# Nanobody design against a cyanobacterial DUF433 protein

The starting design was a nanobody (VHH) modelled against a DUF433 domain-containing protein from Cyanobacteriota.

Starting design: QVQLVESGGGLVQAGGSLRLSCAASGIDIGLLIMAWYRQDPGKQRALVARIFRSGRTNYDDSVKGRFTISRDNAKNTVHLQMNSLKPEDTAVYYCNAPDLMLFLSYWGQGTQVTVSS

Target, possibly one domain of the full protein: MRLQPISTEYIAIDPGYCFGKPRIAGTRMPVATIAKLYLEMGESLENIVQEYDLSLASVYAAMAYYYDHRQDIDRHTAESEAYVEQIRRNSTPSPLQEKLREIRGE

In silico complex, binder last:
Amino acid sequence: MRLQPISTEYIAIDPGYCFGKPRIAGTRMPVATIAKLYLEMGESLENIVQEYDLSLASVYAAMAYYYDHRQDIDRHTAESEAYVEQIRRNSTPSPLQEKLREIRGE
Amino acid sequence: QVQLVESGGGLVQAGGSLRLSCAASGIDIGLLIMAWYRQDPGKQRALVARIFRSGRTNYDDSVKGRFTISRDNAKNTVHLQMNSLKPEDTAVYYCNAPDLMLFLSYWGQGTQVTVSS
Repeated sequence: MRLQPISTEYIAIDPGYCFGKPRIAGTRMPVATIAKLYLEMGESLENIVQEYDLSLASVYAAMAYYYDHRQDIDRHTAESEAYVEQIRRNSTPSPLQEKLREIRGE
Repeated sequence: QVQLVESGGGLVQAGGSLRLSCAASGIDIGLLIMAWYRQDPGKQRALVARIFRSGRTNYDDSVKGRFTISRDNAKNTVHLQMNSLKPEDTAVYYCNAPDLMLFLSYWGQGTQVTVSS
């Protein structure tokens, strides 16, 4: 008999929101942002929990999800950065604000 | 219409001090990580100092013990105190605020620091 895997409710994806980026459920915090804070910027996971008012379980789930999907998340992050930069260079401030709101899912 | 505006650069003798200021508008820096970068002619911008929301700081090794980044959230400003300046500190210095939710950064116009020997 094999153990049945279970899914966690900590990570959510909405294909129609923020280009389908995975985020901590119930928040706007992208998994990629947790990974950038921890791996690139050297912030501790405990400080991320405190500074962004997140649960410890959610932050660990975000890092687990990141490592399981690292290649896709890093590629999507790079694509998003390029897209936002293109809009910023080519737009007046009002259209830029609207596009940024769309990307944030507001 | 986020703006970051640097000031306080200029010409100074080696061993001297400068205090750079970055005034932010259109955004609350208390919610942000803030940083100072430098750029030498023909090179990419390089991190000098970063301050996290908690007040924790990181410094490039070449400036540790000489430079201090600080924030005044009530005045919405960030500072870089530059002591014991050396000619190799000569560069354009930029204030930076990454927006980690949008994966973009806000930058100031830059302020020139020139250290003469």

Every structure here, and every gain, loss or neutral result, is a computational estimate rather than a measurement. Numbering is sequential along each chain and follows no antibody scheme. All changes were made in the binder, each on the best design so far, called the reference.

The nanobody sat on a largely helical surface. Its I33 (CDR1), R50 and F52 (CDR2) gathered around target M41, while its R53 and S54 hydrogen-bonded to target E51 and its R56 formed a salt bridge with target E43. In CDR3, binder L100 made a backbone hydrogen bond to target T33, and binder F103 lay among target K21, P30, A32, T33, T77 and E81.

## 1. R53A and F103L

The first candidate combined R53A in CDR2 with F103L in CDR3, and predicted affinity fell sharply. Binder R53 had touched target E51 and Y52, and binder F103 had covered the patch around target T33 and T77. The candidate could not be placed reliably, so its contacts were unknown. Shrinking both side chains may have removed too much contact surface.

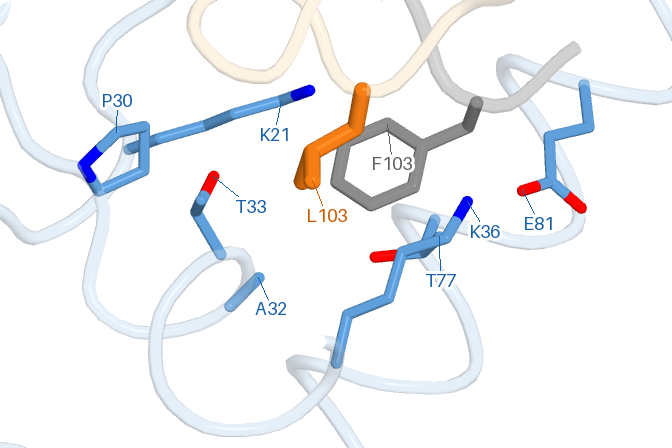
F103L, with the old side chain in gray, the new one in orange, and target residues including K21, T33, T77 and E81 in blue. In every panel, a dashed line is a polar contact in that particular model; only those that persist from model to model count as bonds in the text.

## 2. F103W and S105R

The CDR3 changes F103W and S105R were computed to be unfavorable. Tryptophan still reached target K21, T77 and E81 but gave up P30, A32 and T33. Binder S105 had made no lasting contact, whereas arginine brought a positive charge close to target K36. Poor fit of the larger ring, charge repulsion or both could explain the loss.

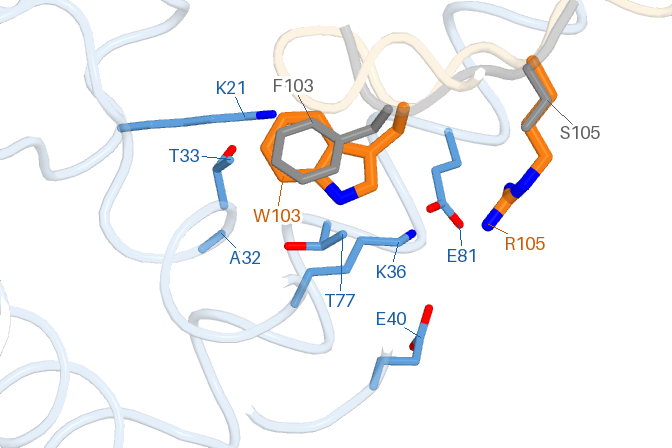
F103W and S105R beside target K21, T33, K36, T77 and E81.

## 3. F52P and F103L

With F52P in CDR2 and F103L in CDR3, the modelled interaction got much weaker. Binder F52 had rested against target M41 and E43, and no dependable pose emerged once its ring and that of binder F103 were gone. Sharing F103L with candidate 1 made that change a suspect, although proline could also have distorted CDR2.

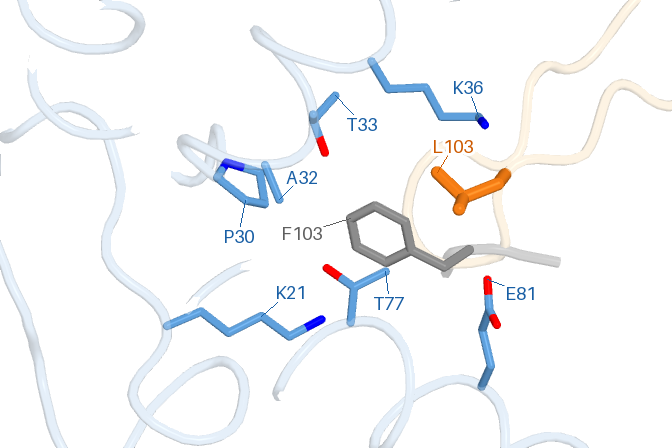
F103L among target K21, P30, A32, T33, T77 and E81.

## 4. S54R and L102Y

Pairing S54R in CDR2 with L102Y in CDR3 left predicted affinity about level. Arginine lay along target Q50 and E51, without the backbone hydrogen bond that serine had made to E51. Leucine had contacted target L100, I103 and R104, whereas tyrosine only grazed target V84 and L100. These thinner contacts did not explain the neutral result. The starting design remained the reference.

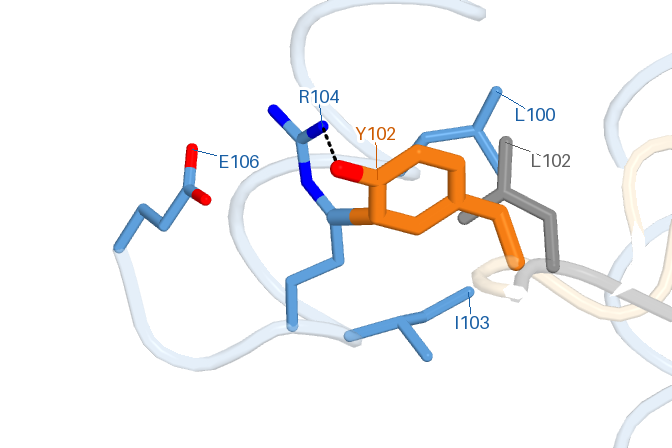
L102Y near target L100, I103, R104 and E106.

## 5. L102I and L104I

Predicted affinity rose with the CDR3 changes L102I and L104I. Binder I102 kept target I103 and R104 but left target L100, and binder I104 met target V84 as leucine had. Binder M101 also gained contact with target Y52. Isoleucine is similarly hydrophobic but branches nearer the backbone, so the pair may have settled the loop against the target helices. Both were carried forward in the new reference.

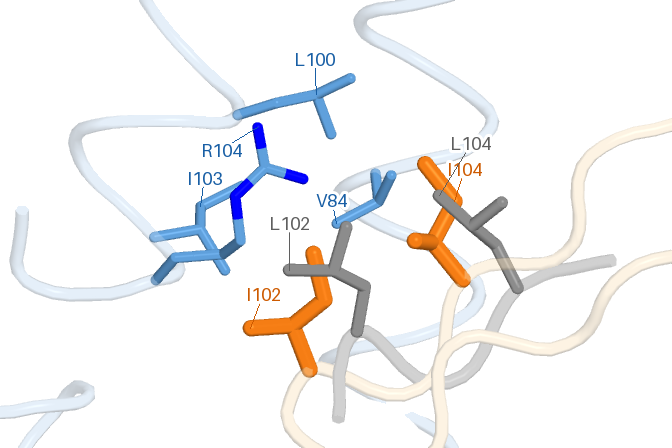
L102I and L104I with target V84, L100, I103 and R104.

## 6. M101Y and S105E

Together, M101Y and S105E in CDR3 were computed to be neutral. Methionine had touched target M29 and Y52. Tyrosine spread across target R28, M29, P30 and R104 and made a backbone hydrogen bond to target K21, while glutamate, like serine, found no stable partner. The broader contact brought no predicted benefit, and neither change was kept.

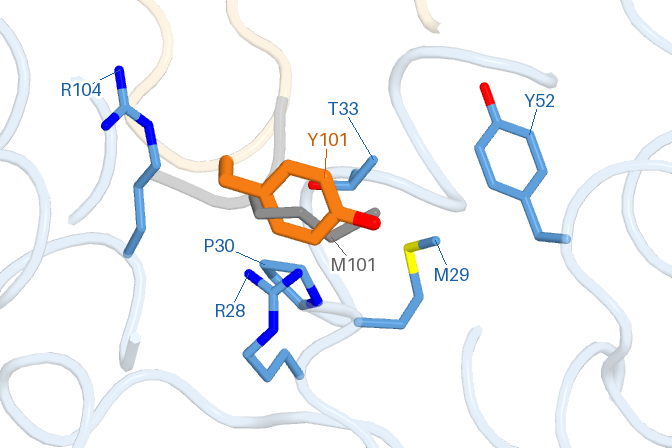
M101Y alongside target R28, M29, P30, Y52 and R104.

## 7. P98F and M101Y

The modelled interaction got stronger when P98F accompanied M101Y in CDR3. Proline had made no persistent contact, but phenylalanine reached target K36 and M41. Tyrosine lay against target R28 and M29, where methionine had met M29 and Y52. Meanwhile, binder L100 exchanged target K36 and M41 for target Y52.

An aromatic ring suits methionine and the hydrocarbon stem of lysine, so binder F98 plausibly added useful burial, though its share was not isolated. This candidate became the reference.

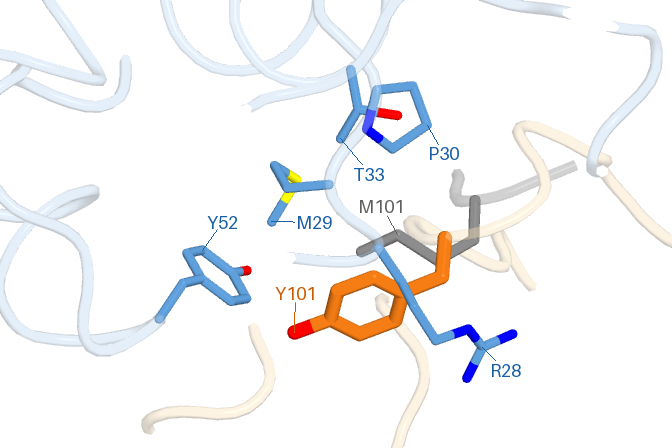
M101Y next to target R28, M29, P30, T33 and Y52.

## 8. L100I

The single CDR3 change L100I was expected to leave affinity essentially unchanged. Isoleucine preserved the backbone hydrogen bond to target T33 and the contacts with target T33 and Y52, but no longer reached target L37. That contact therefore seemed dispensable. The reference kept its leucine.

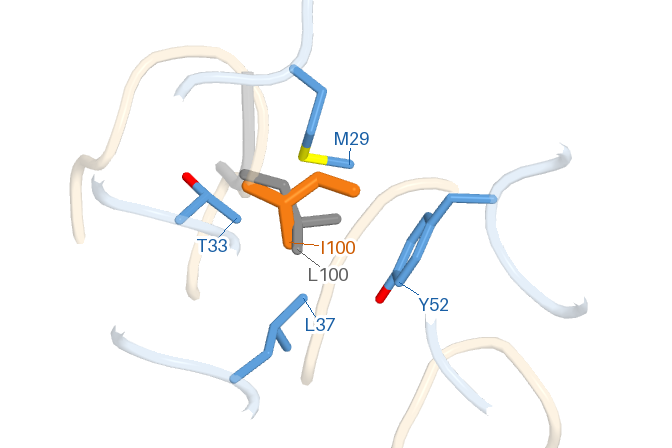
L100I amid target M29, T33, L37 and Y52.

## 9. F52Y and R53K

In CDR2, F52Y with R53K was computed to be strongly unfavorable. The new tyrosine hydrogen-bonded to target E43 but lost phenylalanine's contact with target M41. Lysine only brushed target E51, where arginine had made a backbone hydrogen bond while leaning on target Y52. Binder F103 also lost target K21 and E81, suggesting that the disturbance spread to CDR3.

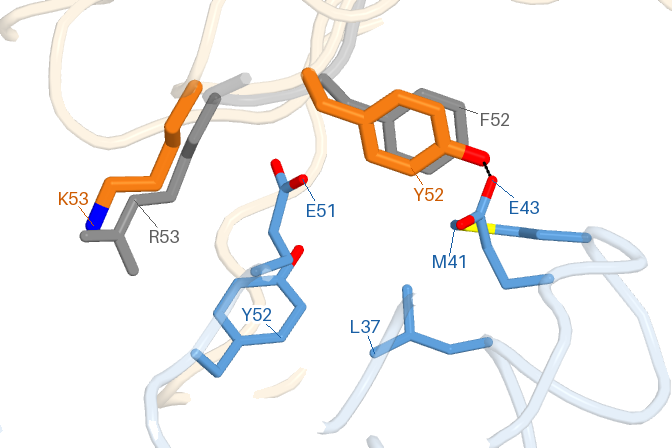
F52Y and R53K facing target M41, E43, E51 and Y52.

## 10. Y101R

Predicted affinity fell with Y101R in CDR3. The tyrosine's contacts with target R28 and M29 gave way to a positive charge near R28, making repulsion a likely cause. An uncharged ring can lie against arginine without that penalty. Binder F103 also lost target K21, and binder S105 lost a backbone hydrogen bond to target R88.

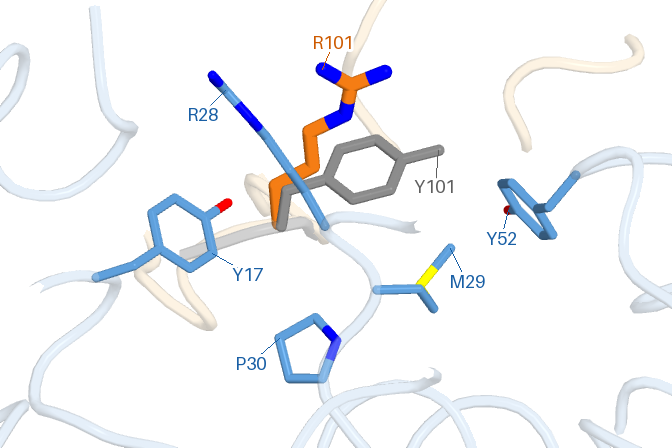
Y101R near target Y17, R28, M29 and P30.

## 11. R53S and F98N

Combining R53S in CDR2 with F98N in CDR3 was expected to reduce affinity greatly. Serine maintained none of arginine's contacts with target E51 and Y52. Asparagine merely skimmed target K36, where phenylalanine had covered both K36 and M41, and binder F52 also parted from target M41. Uncovering that hydrophobic residue probably contributed, but the two changes could not be separated.

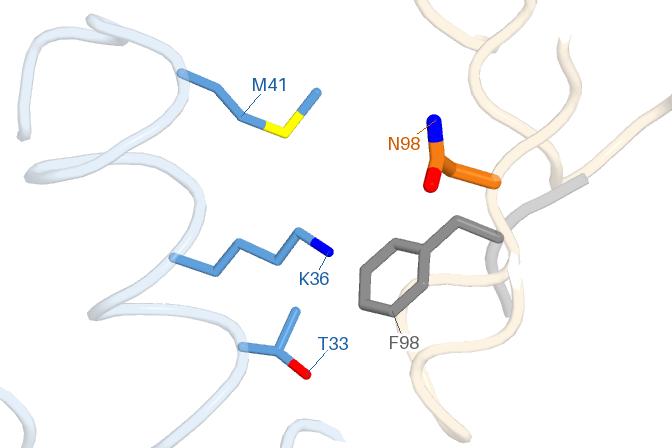
F98N beside target T33, K36 and M41.

## 12. F52Y

On its own, F52Y in CDR2 made the modelled interaction weaker. The ring again traded contact with target M41 for a hydrogen bond to target E43. Binder R53 came away from target E51 and Y52, although binder R56 gained a salt bridge to E51. The new polar contacts apparently did not repay the lost packing, even though only a hydroxyl had been added.

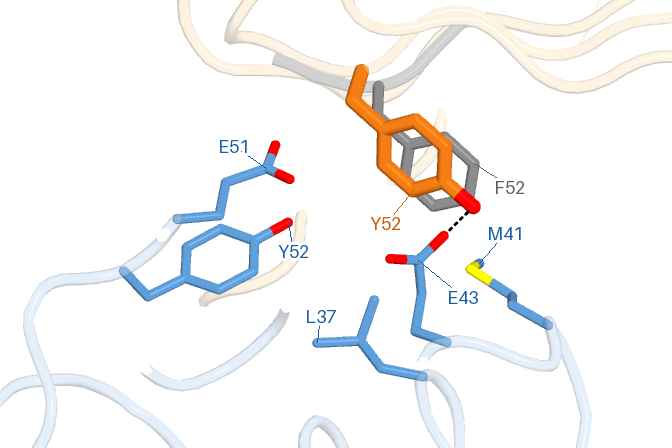
F52Y with target L37, M41, E43, E51 and Y52.

## 13. F52Y and R53T

The CDR2 pair F52Y and R53T was computed to be unfavorable. Tyrosine once more bonded to target E43 and left target M41, while threonine scarcely reached target E51 and lacked arginine's contact with target Y52. The pose shifted, and binder F103 lost target K21 and E81. Since F52Y alone had given a similar outcome, no separate cost could be assigned to threonine.

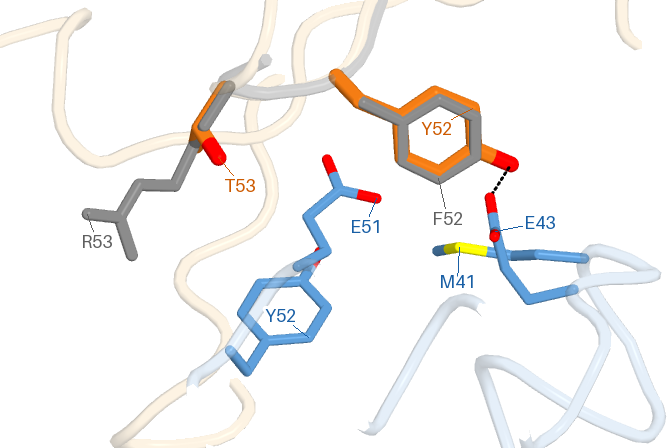
F52Y and R53T near target M41, E43, E51 and Y52, with the old binder superimposed on the new pose.

## 14. R50F

R50F in CDR2 was expected to reduce affinity. Both side chains touched target M41, but with phenylalanine present, binder R53 lost its backbone hydrogen bond to target E51 and binder S54 stopped resting against E51. The rigid ring may have displaced the loop, at a cost not offset by a new hydrogen bond from binder N58 to the backbone of target M41.

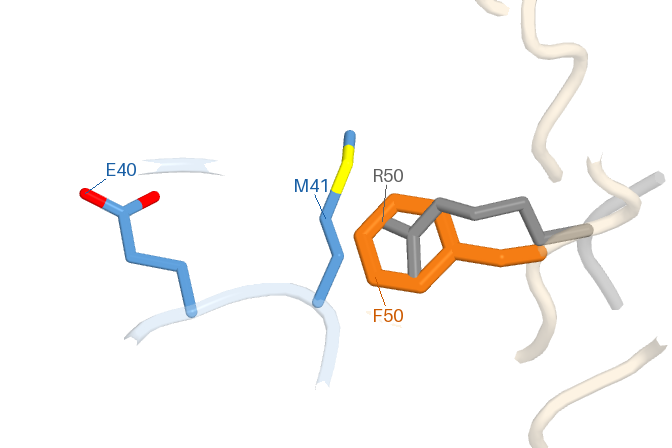
R50F next to target E40 and M41.

## 15. R53F

With R53F in CDR2, predicted affinity fell. Phenylalanine retained both the backbone hydrogen bond to target E51 and the contact with target Y52, so the local contacts offered no explanation. The cost may have been indirect, as binder S54 lost its packing against target E51 and binder F103 lost target E81.

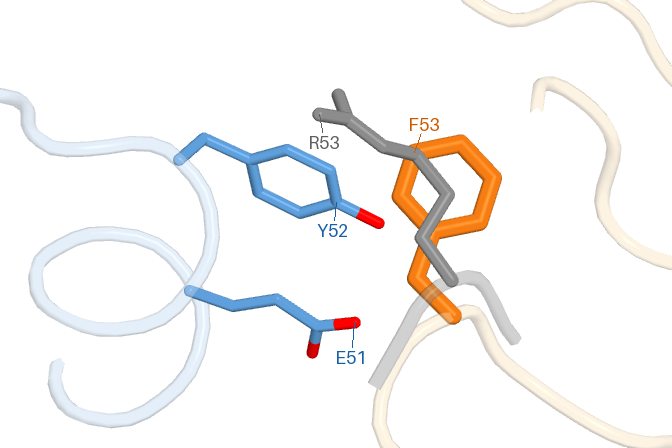
R53F alongside target E51 and Y52.

## 16. L100V

The CDR3 change L100V was computed to be favorable. Valine kept the backbone hydrogen bond to target T33 and stayed against target T33 and Y52, while letting go of target L37. Isoleucine had made the same contacts with a neutral result, so contacts alone did not explain the gain. The smaller side chain may have fitted more easily. This candidate became the reference.

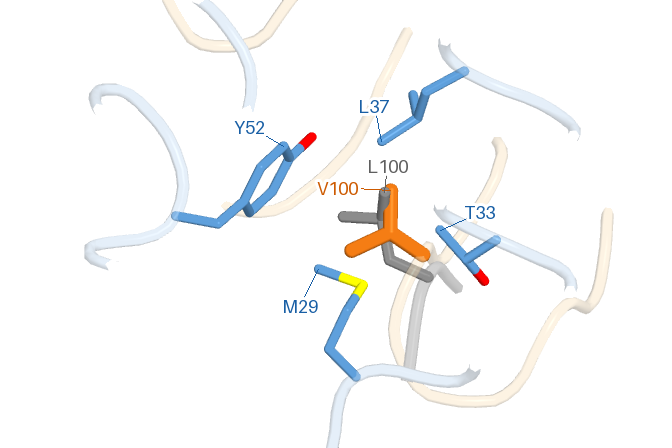
L100V among target M29, T33, L37 and Y52.

## 17. R53P

R53P in CDR2 left the modelled interaction about as strong as before. Proline lost the backbone hydrogen bond to target E51 and only lightly touched target E51 and Y52. Binder F52 exchanged target M41 for E51, while binder S54 and N58 gained hydrogen bonds to target E51 and E43, respectively. This rearrangement may have compensated for the missing arginine. The change was not kept.

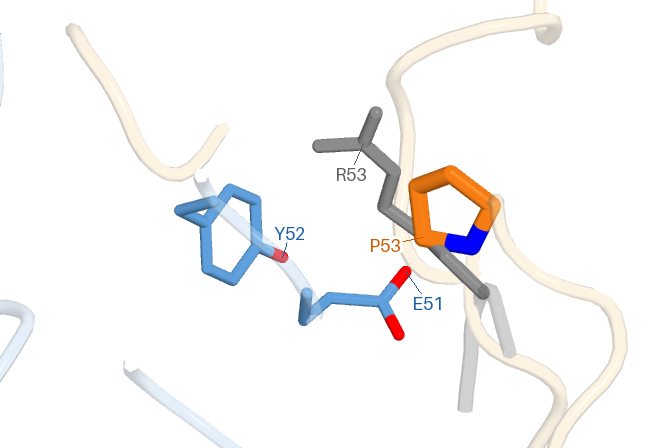
R53P beside target E51 and Y52.

## The resulting design

Candidate 16 was the best overall, carrying P98F, L100V, M101Y, L102I and L104I, all in CDR3. Its predicted affinity was far above that of the start, and its interface was modelled with confidence.

Final sequence: QVQLVESGGGLVQAGGSLRLSCAASGIDIGLLIMAWYRQDPGKQRALVARIFRSGRTNYDDSVKGRFTISRDNAKNTVHLQMNSLKPEDTAVYYCNAFDVYIFISYWGQGTQVTVSS

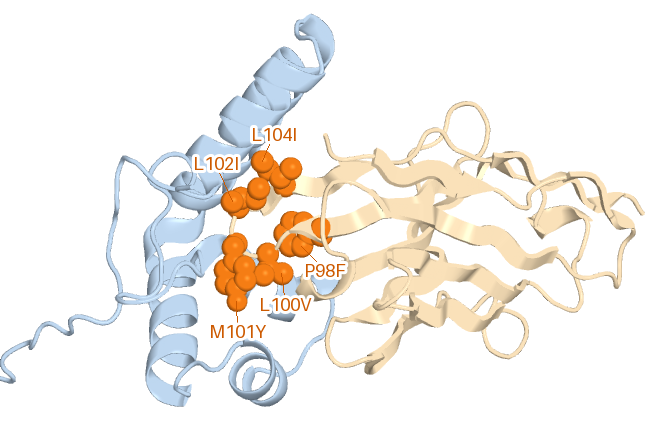
The whole final complex, with the target in pale blue, the binder in pale orange and the side chains that differ from the start as orange spheres.

## What the predictions favor

The predictions favor a hydrophobic CDR3 with closely matched side-chain sizes. In the best design, aromatic binder F98 covered target K36 and M41, and binder Y101 met target R28 and M29. Small, branched V100 sat against target T33 and Y52, while binder I102 and I104 lay along the helices bearing target I103 and V84. Only the valine's gain was isolated, as the other changes arrived in pairs. Binder F103 is best kept near target T33, T77 and E81, although its replacements were never tested alone.

In CDR2, the predictions favor keeping binder R50 and F52 beside target M41. Binder position 53, facing target E51 and Y52, accepted arginine or proline but did worse with phenylalanine.

They disfavor a positive charge at binder position 101 near target R28, and possibly at binder position 105 near target K36. They also disfavor tyrosine at binder position 52, where every candidate carrying it had lower predicted affinity despite the added hydrogen bond.